# Editing a minibinder against a RelE/ParE family toxin

The target is a bacterial type II toxin-antitoxin system RelE/ParE family toxin.

Target sequence: MTIIIVALYEIEIHEDAVLELDELRPYDRNRILDEIEEQLNDEPGRSTRRKKILEALDPPWEHLGPVWQLSVGEFRVFYDVVEGDALVIIRAVRKKPPHRATVEIL

Starting binder sequence: MSVERSSRWVRIALRKEDGSTEIQFVRLAFARVVLRNATEENLPETAEELMRRYGGRSEAERFAEMLRSADPAEFLEQLRRAVAQ

Modelled complex:
């Protein structure tokens, strides 16, 4: 029997983020989860239109490096990248109000 | 216990004795590996080992503890149904 795992990064969802996701409408929750897998499975620490490094952000959680943001429609997913372990940790999911800075929604 | 899915993730919900609900999200690909390898007899240990290897090492113990609180036959049946959707 051959076990084939195609993911390049492990993706953990921190307990706080699990609760935030579960409070969302199922449509929004499922869309966000699918984008997390699709966009963060490989190269989570590469800037794109939807993935931004937030070098100046001081988040409310303990982290080892700069915090990253993934944009999914009106939502923002905040995550840590632990390159030495090939690991992404999803820390928070927030709804972005129009014209607000990221620090204002954390 | 209920199990449902998106296109890429499976949501596992366990109602605890205190009335609260414990939630875990796992990738669909991981859920398929669990179904291929786990039995009613080996479920918590096998799921923990698989998660340590393929799913998220820091969450493996919590996942196994969650599964120890569940009926393994019920969990596997619901997981199979969710994956088959």
């Amino acid at each position: 029997m051959t076990i084939i795992i195609v993911a390049l990064y492990e993706i953990e969802i921190h307990e706080d983020a699990v609760l935030e996701l579960d409070e969302l409408r199922p449509y929004d929750r499922n869309r966000i989860l699918d984008e997390i897998e699709e966009q963060l499975n490989d190269e989570p620490g590469r800037s794109t239109r939807r993935k931004k490094i937030l070098e100046a952000l001081d988040p409310p959680w303990e982290h080892l490096g700069p915090v990253w943001q993934l944009s999914v429609g009106e939502f923002r997913v905040f995550y840590d990248v632990v390159e030495g372990d090939a690991l992404v940790i999803i820390r928070a999911v927030r709804k972005k109000p129009p014209h607000r800075a990221t620090v204002e929604i954390l | 216990m209920s199990v449902e899915r998106s296109s890429r993730w499976v949501r596992i919900a366990l109602r605890k004795e205190d009335g609260s609900t414990e939630i875990q999200f796992v990738r669909l690909a991981f859920a398929r590996v669990v179904l291929r390898n786990a039995t009613e007899e080996n479920l918590p240990e096998t799921a923990e080992e698989l998660m340590r290897r393929y799913g998220g090492r820091s969450e493996a113990e919590r996942f196994a503890e969650m599964l120890r609180s569940a009926d393994p036959a019920e969990f596997l049946e619901q997981l199979r149904r969710a994956v088959a959707q």

Every structure and binding outcome described here comes from computational prediction rather than measurement.

## 1. I23M

Q: Binder I23, on strand 2, rests against target V18 and D22. How would I23M change the interaction?

A: It is predicted to weaken it, so the starting sequence remains the working design. No reliable bound arrangement emerges. Flexible methionine may fit this spot less well than compact, branched isoleucine.

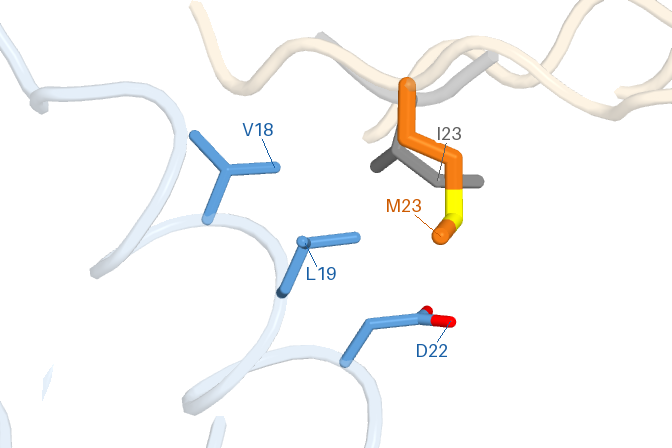
I23M beside target V18, L19 and D22, with the old side chain gray, the new one orange and target residues blue. In every panel, a dashed line is a polar contact in that particular model; some don't hold up in repeat predictions, and the text doesn't count them.

## 2. W9T

Q: Binder W9, on strand 1, lies against target I11, I13, L33 and E37 and hydrogen-bonds to the L33 backbone. Would W9T be a gain or a loss for binding?

A: A large predicted loss, and W9 stays. The variant cannot be placed with confidence. Threonine is probably too small to cover this mostly hydrophobic patch or reach that backbone.

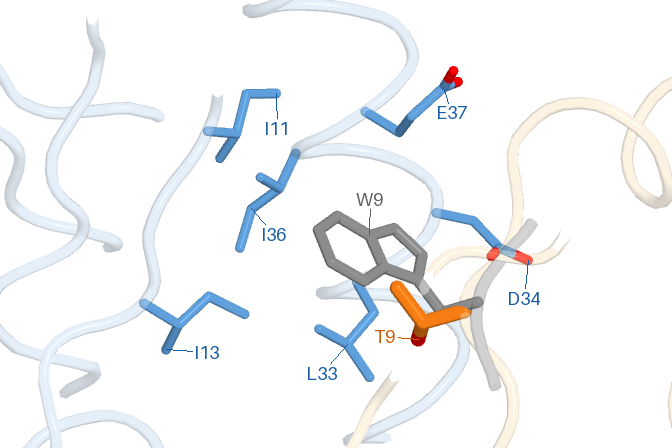
W9T laid onto the earlier design's pose, near target I11, I13, L33 and E37.

## 3. R11D

Q: Binder R11, on strand 1, forms a salt bridge with target D22 but sits near the target's positive R29. Does R11D tend to improve or spoil binding?

A: It is predicted to spoil it badly, so R11 stays. The binder's placement becomes uncertain. Turning attraction to D22 into repulsion likely outweighs any relief near R29.

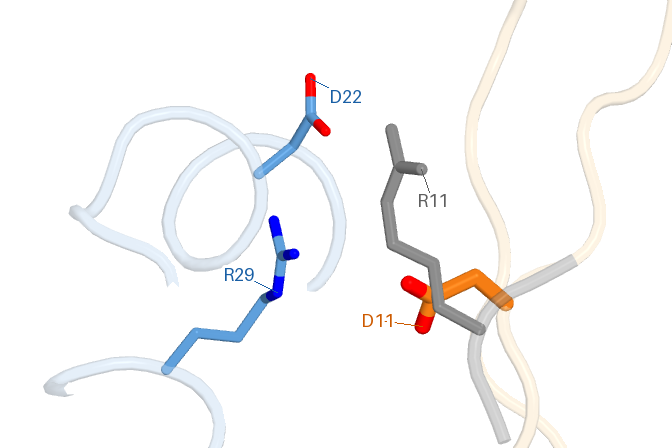
R11D with target D22 and R29.

## 4. E59Q

Q: Binder E59, on helix 3, touches target E12, another negative residue. How would E59Q change the interaction?

A: It is predicted to strengthen it greatly, and the edit enters the working design. Q59 still touches E12. Binder R8 gains contact with target E38, while binder S7 loses a hydrogen bond to target D34. Glutamine has nearly glutamate's shape without the charge, so it probably removes repulsion while preserving the fit.

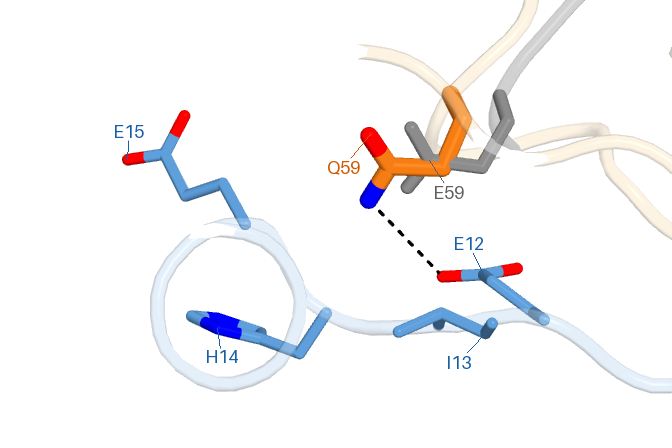
E59Q with target E12, I13, H14 and E15.

## 5. I23L

Q: Binder I23 still sits against target V18 and D22. Would I23L be a gain or a loss?

A: A large loss in predicted binding, so I23 stays. Leucine keeps only the D22 contact, and the binder shifts. Its W9 gains contacts with target N30 and D34 while its S6 loses them. Since methionine also falls short, isoleucine's branch close to the backbone may be what suits this site.

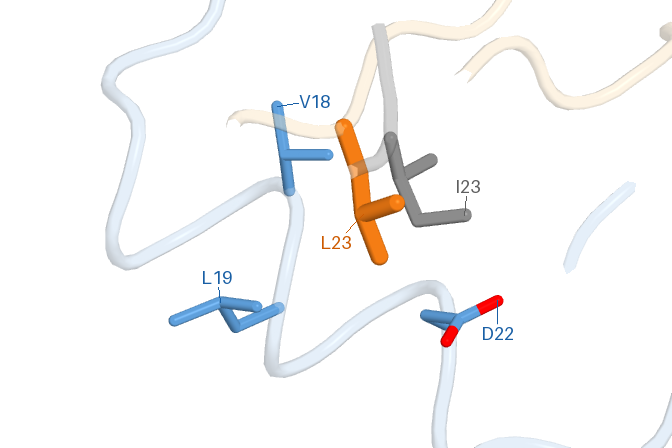
I23L with target V18, L19 and D22.

## 6. V33A

Q: Binder V33, on helix 1, touches target I5 in the working design. Does V33A tend to improve or spoil binding?

A: The prediction is that it spoils it severely, and V33 is retained. Alanine makes no lasting target contact, and binder R8 loses its hold on target E38. Valine's extra bulk may help seat the helix, either against the target or within the binder.

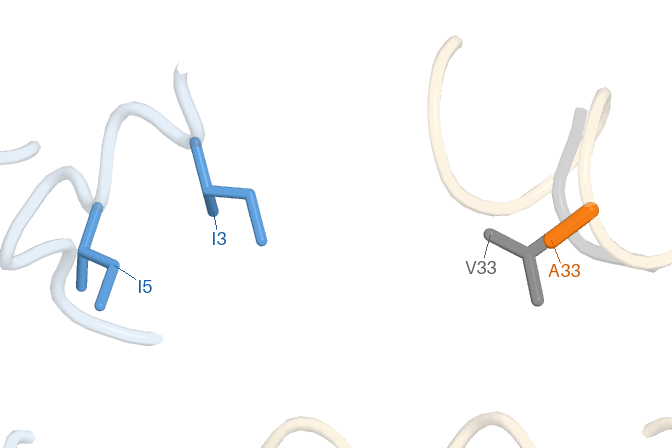
V33A with target I3 and I5.

## 7. R27Q

Q: Binder R27, on strand 2, touches target I11, forms a salt bridge with target E37, and hydrogen-bonds to the target's N41 and Y9 backbone. How would R27Q change the interaction?

A: It is expected to weaken it greatly, so R27 stays. Glutamine manages only a hydrogen bond to E37, probably because it lacks arginine's reach and charge.

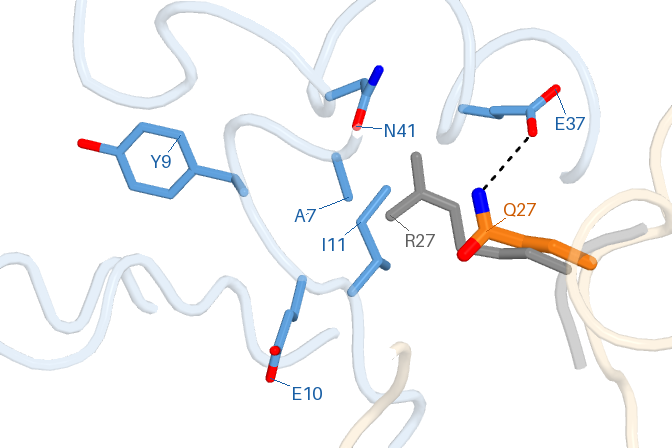
R27Q with target Y9, I11, E37 and N41.

## 8. N37F

Q: Binder N37, on helix 1, only grazes target M1 and I3. Would N37F be a gain or a loss?

A: A predicted gain, and F37 joins the working design. It has no steady partner on the target, and binder V33 and Y54 lose contact with target I5. The contacts do not explain the improvement.

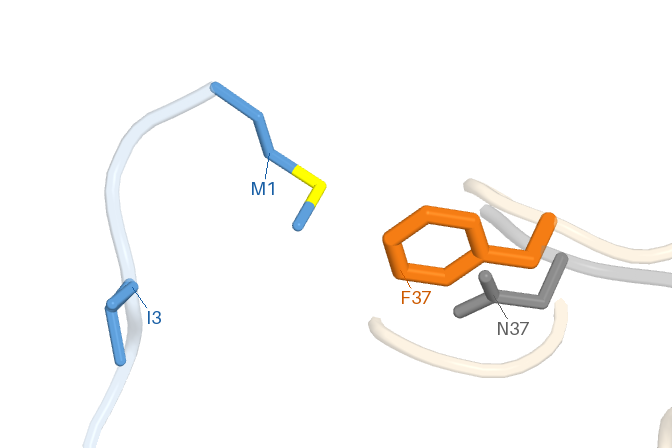
N37F with target M1 and I3.

## 9. F30R

Q: Binder F30, on helix 1, brushes target V6. Does F30R tend to improve or spoil binding?

A: It tends to spoil predicted binding, so F30 stays. Binder R30 and R27 both gain salt bridges to target E10. These may not repay the cost of stripping water from charged groups, or phenylalanine may support the binder's own fold.

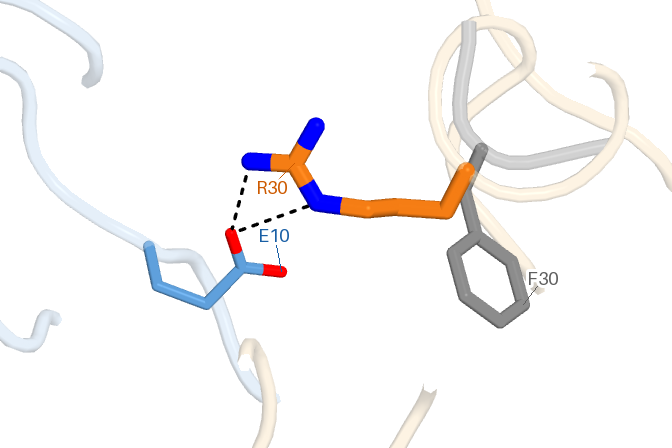
F30R with target E10.

## 10. R8K, A13E and S58R

Q: Binder loop residue R8 contacts target D34 and forms salt bridges with target E37 and E38. Binder A13, on strand 1, has no steady target contact, and binder S58, on helix 3, hydrogen-bonds to target E12. How would R8K, A13E and S58R together change the interaction?

A: They are predicted to strengthen it, and all three are carried forward. K8 still touches D34 and E37 but loses the salt bridges, while E13 finds no target partner. R58 forms a salt bridge with E12 and leans on target L87. The binder's M1 meets target Y27 and its S2 makes backbone hydrogen bonds to target R29 and N30, though its R27 lets go of target Y9, I11 and N41. A positive charge beside E12 plausibly helps, but no edit can be credited alone.

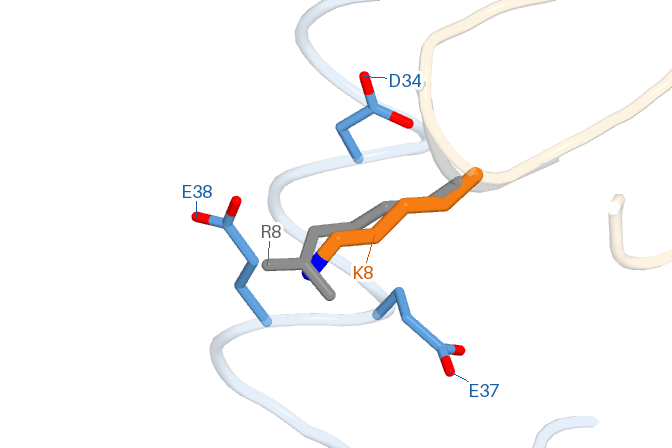
R8K with target D34, E37 and E38.

## 11. S7K, K16M and F30R

Q: Binder loop residue S7 hydrogen-bonds to target D34, while binder K16, on strand 1, and F30 now lack steady target contacts. Would S7K, K16M and F30R be a gain or a loss?

A: Neither one: predicted binding is about the same, and the working design stands. K7 keeps the backbone bond to D34 and pairs with target E38, R30 pairs with target E10, and M16 has no partner. Binder M1 and S2 lose contacts while binder E4, K8 and W9 gain some, so the changes may cancel.

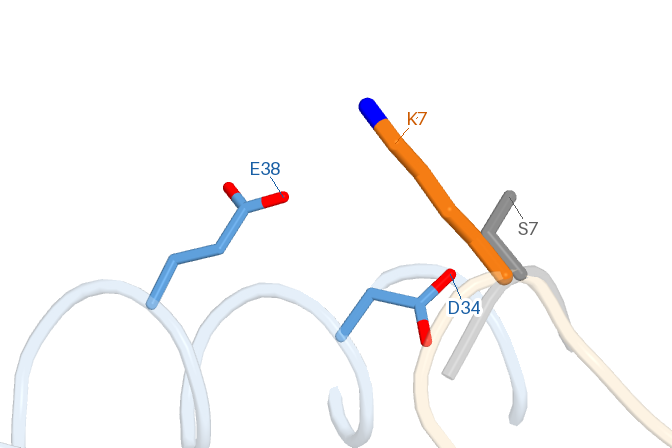
S7K with target D34 and E38.

## 12. R27F

Q: Binder R27 now lies against target E37 in a salt bridge. Does R27F tend to improve or spoil binding?

A: It is predicted to spoil it badly, and R27 remains. Phenylalanine touches target I4 and E37, but the binder moves, and its S2 and V3 lose backbone hydrogen bonds. Both glutamine and phenylalanine give up the salt bridge, suggesting that positive charge matters here.

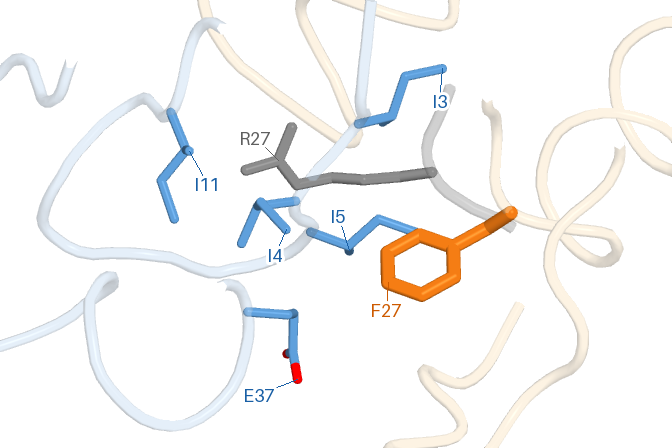
R27F with target I4, I11 and E37.

## 13. S7K, F30R and G56R

Q: Binder S7 bonds to target D34, binder F30 has no steady partner, and binder loop residue G56 skims target E10. How would S7K, F30R and G56R change the interaction?

A: They are expected to weaken it, and none is kept. K7 holds only the backbone bond to D34, R30 pairs with E10, and R56 reaches target E12 and L87. The binder shifts and loses contacts from M1 and S2. R56 may compete with binder R58 for the same site, though the edits' effects cannot be separated here.

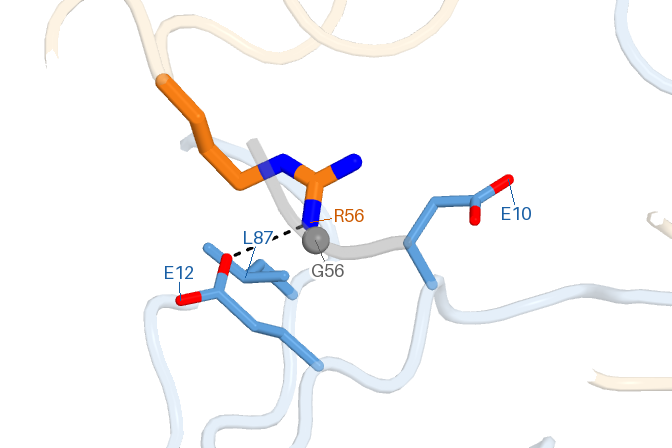
G56R with target E10, E12 and L87, the old binder laid onto the new pose.

## 14. G56R

Q: Binder G56 makes only glancing contact with target E10. Would G56R alone be a gain or a loss?

A: A predicted loss, so G56 stays. Arginine merely brushes target E10 and I11. Glycine allows backbone angles that strain other residues, and this loop may need that freedom.

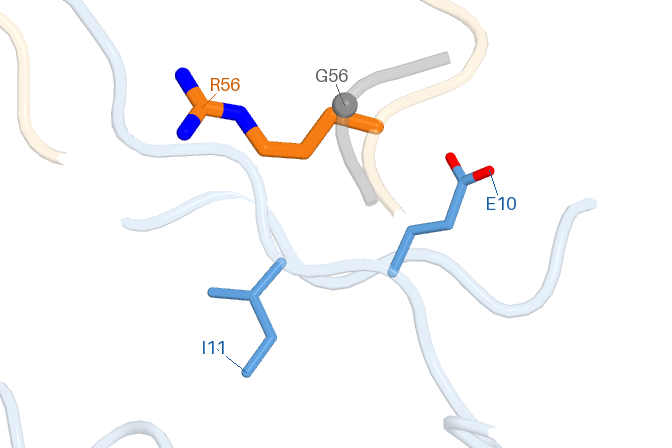
G56R with target E10 and I11.

## 15. F30R

Q: Binder F30 has no lasting target contact in the current working design. Does F30R alone tend to improve or spoil binding in this setting?

A: It again tends to spoil predicted binding and is dropped. R30 forms its salt bridge with target E10, and binder K8, W9 and R27 regain contacts. Binder M1 and S2 lose theirs, which may add to any cost of removing the aromatic ring.

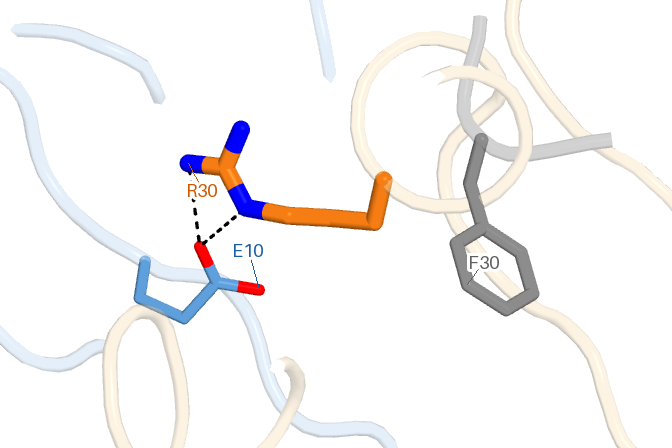
F30R beside target E10.

## 16. F30R, G55R and G56R

Q: Binder F30 and loop residue G55 have no steady target partners, and binder G56 grazes target E10. How would F30R, G55R and G56R change the interaction?

A: They are predicted to weaken it greatly, leaving the working design unchanged. R30 pairs with E10, R55 finds no partner, and R56 touches E10 and bonds to the target's L8 backbone. The binder repositions, and its R58 loses target E12 and L87. Replacing both glycines may distort the approach to helix 3.

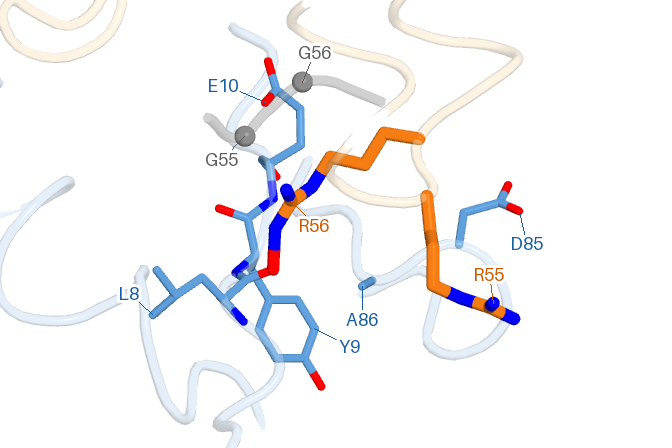
G56R and G55R near target L8, Y9 and E10, the old binder laid onto the new pose.

## 17. R5E

Q: Binder loop residue R5 makes a backbone hydrogen bond to target N30. Would R5E be a gain or a loss?

A: A loss in modelled binding, so R5 stays. Glutamate holds no steady contact, the binder shifts, and its M1 and S2 lose their contacts. Added negative charge may unsettle this loop beside a largely acidic target.

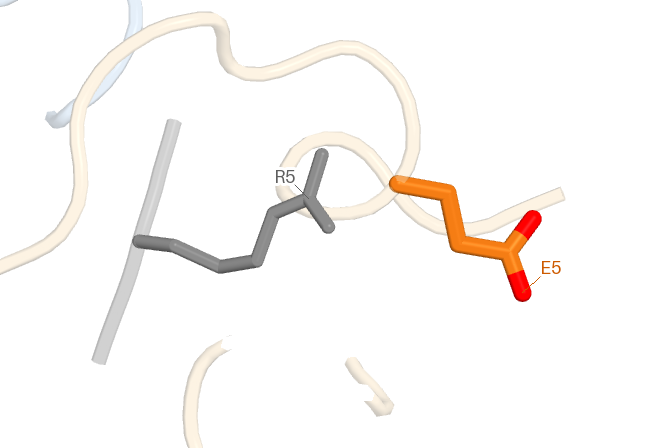
R5E with the old binder laid onto the new pose and no target residue close enough to draw.

## 18. V26L, F30R and V33A

Q: Binder V26, on strand 2, and F30 and V33, on helix 1, all lack steady target contacts. Do V26L, F30R and V33A tend to improve or spoil binding?

A: They are predicted to spoil it, and none is adopted. Of the new residues, only R30 engages the target, pairing with E10, while binder R57 loses its backbone bond to that residue. Altered packing within the binder may contribute, but the effect of V26L is not isolated.

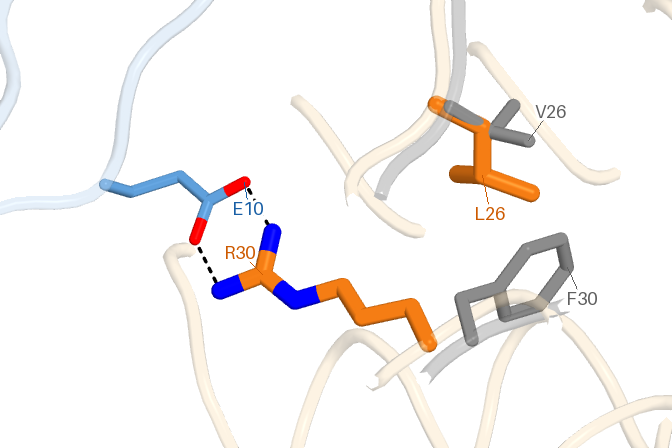
F30R and V26L with target E10.

## What this target wants from a binder

Design 10 is the best overall. It carries R8K, A13E, N37F, S58R and E59Q, has a confidently modelled interface, and is predicted to bind far better than the start.

Final binder sequence: MSVERSSKWVRIELRKEDGSTEIQFVRLAFARVVLRFATEENLPETAEELMRRYGGRRQAERFAEMLRSADPAEFLEQLRRAVAQ

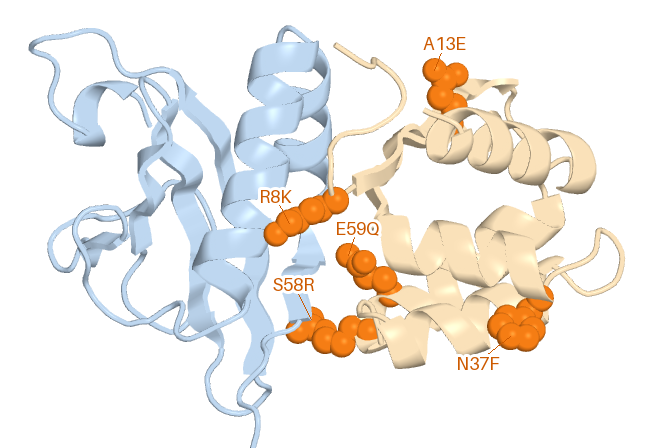
The final complex, with the target pale blue, the binder pale orange and side chains that differ from the start as orange spheres.

The predictions favor a closely fitted hydrophobic center: a large aromatic at binder W9 against target I13 and L33, and isoleucine at binder position 23 against target V18. Binder F25 covers target V18, L21 and L33, though no edit tests it.

Around that center, they favor complementing the target's acids, with binder R11 facing target D22 and binder R27 facing target E37. Beside target E12, neutral binder Q59 is strongly preferred to glutamate. Binder R58 pairs with the same acid, and the binder's N-terminal loop hydrogen-bonds along target R29, N30 and D34, although their separate contributions are uncertain.

The predictions argue against shrinking binder W9 or V33, reshaping I23, removing the positive charge of R11 or R27, or making R5 acidic. They also disfavor arginine at binder positions 30 and 56: even on an acidic target, an extra salt bridge does not guarantee better predicted binding.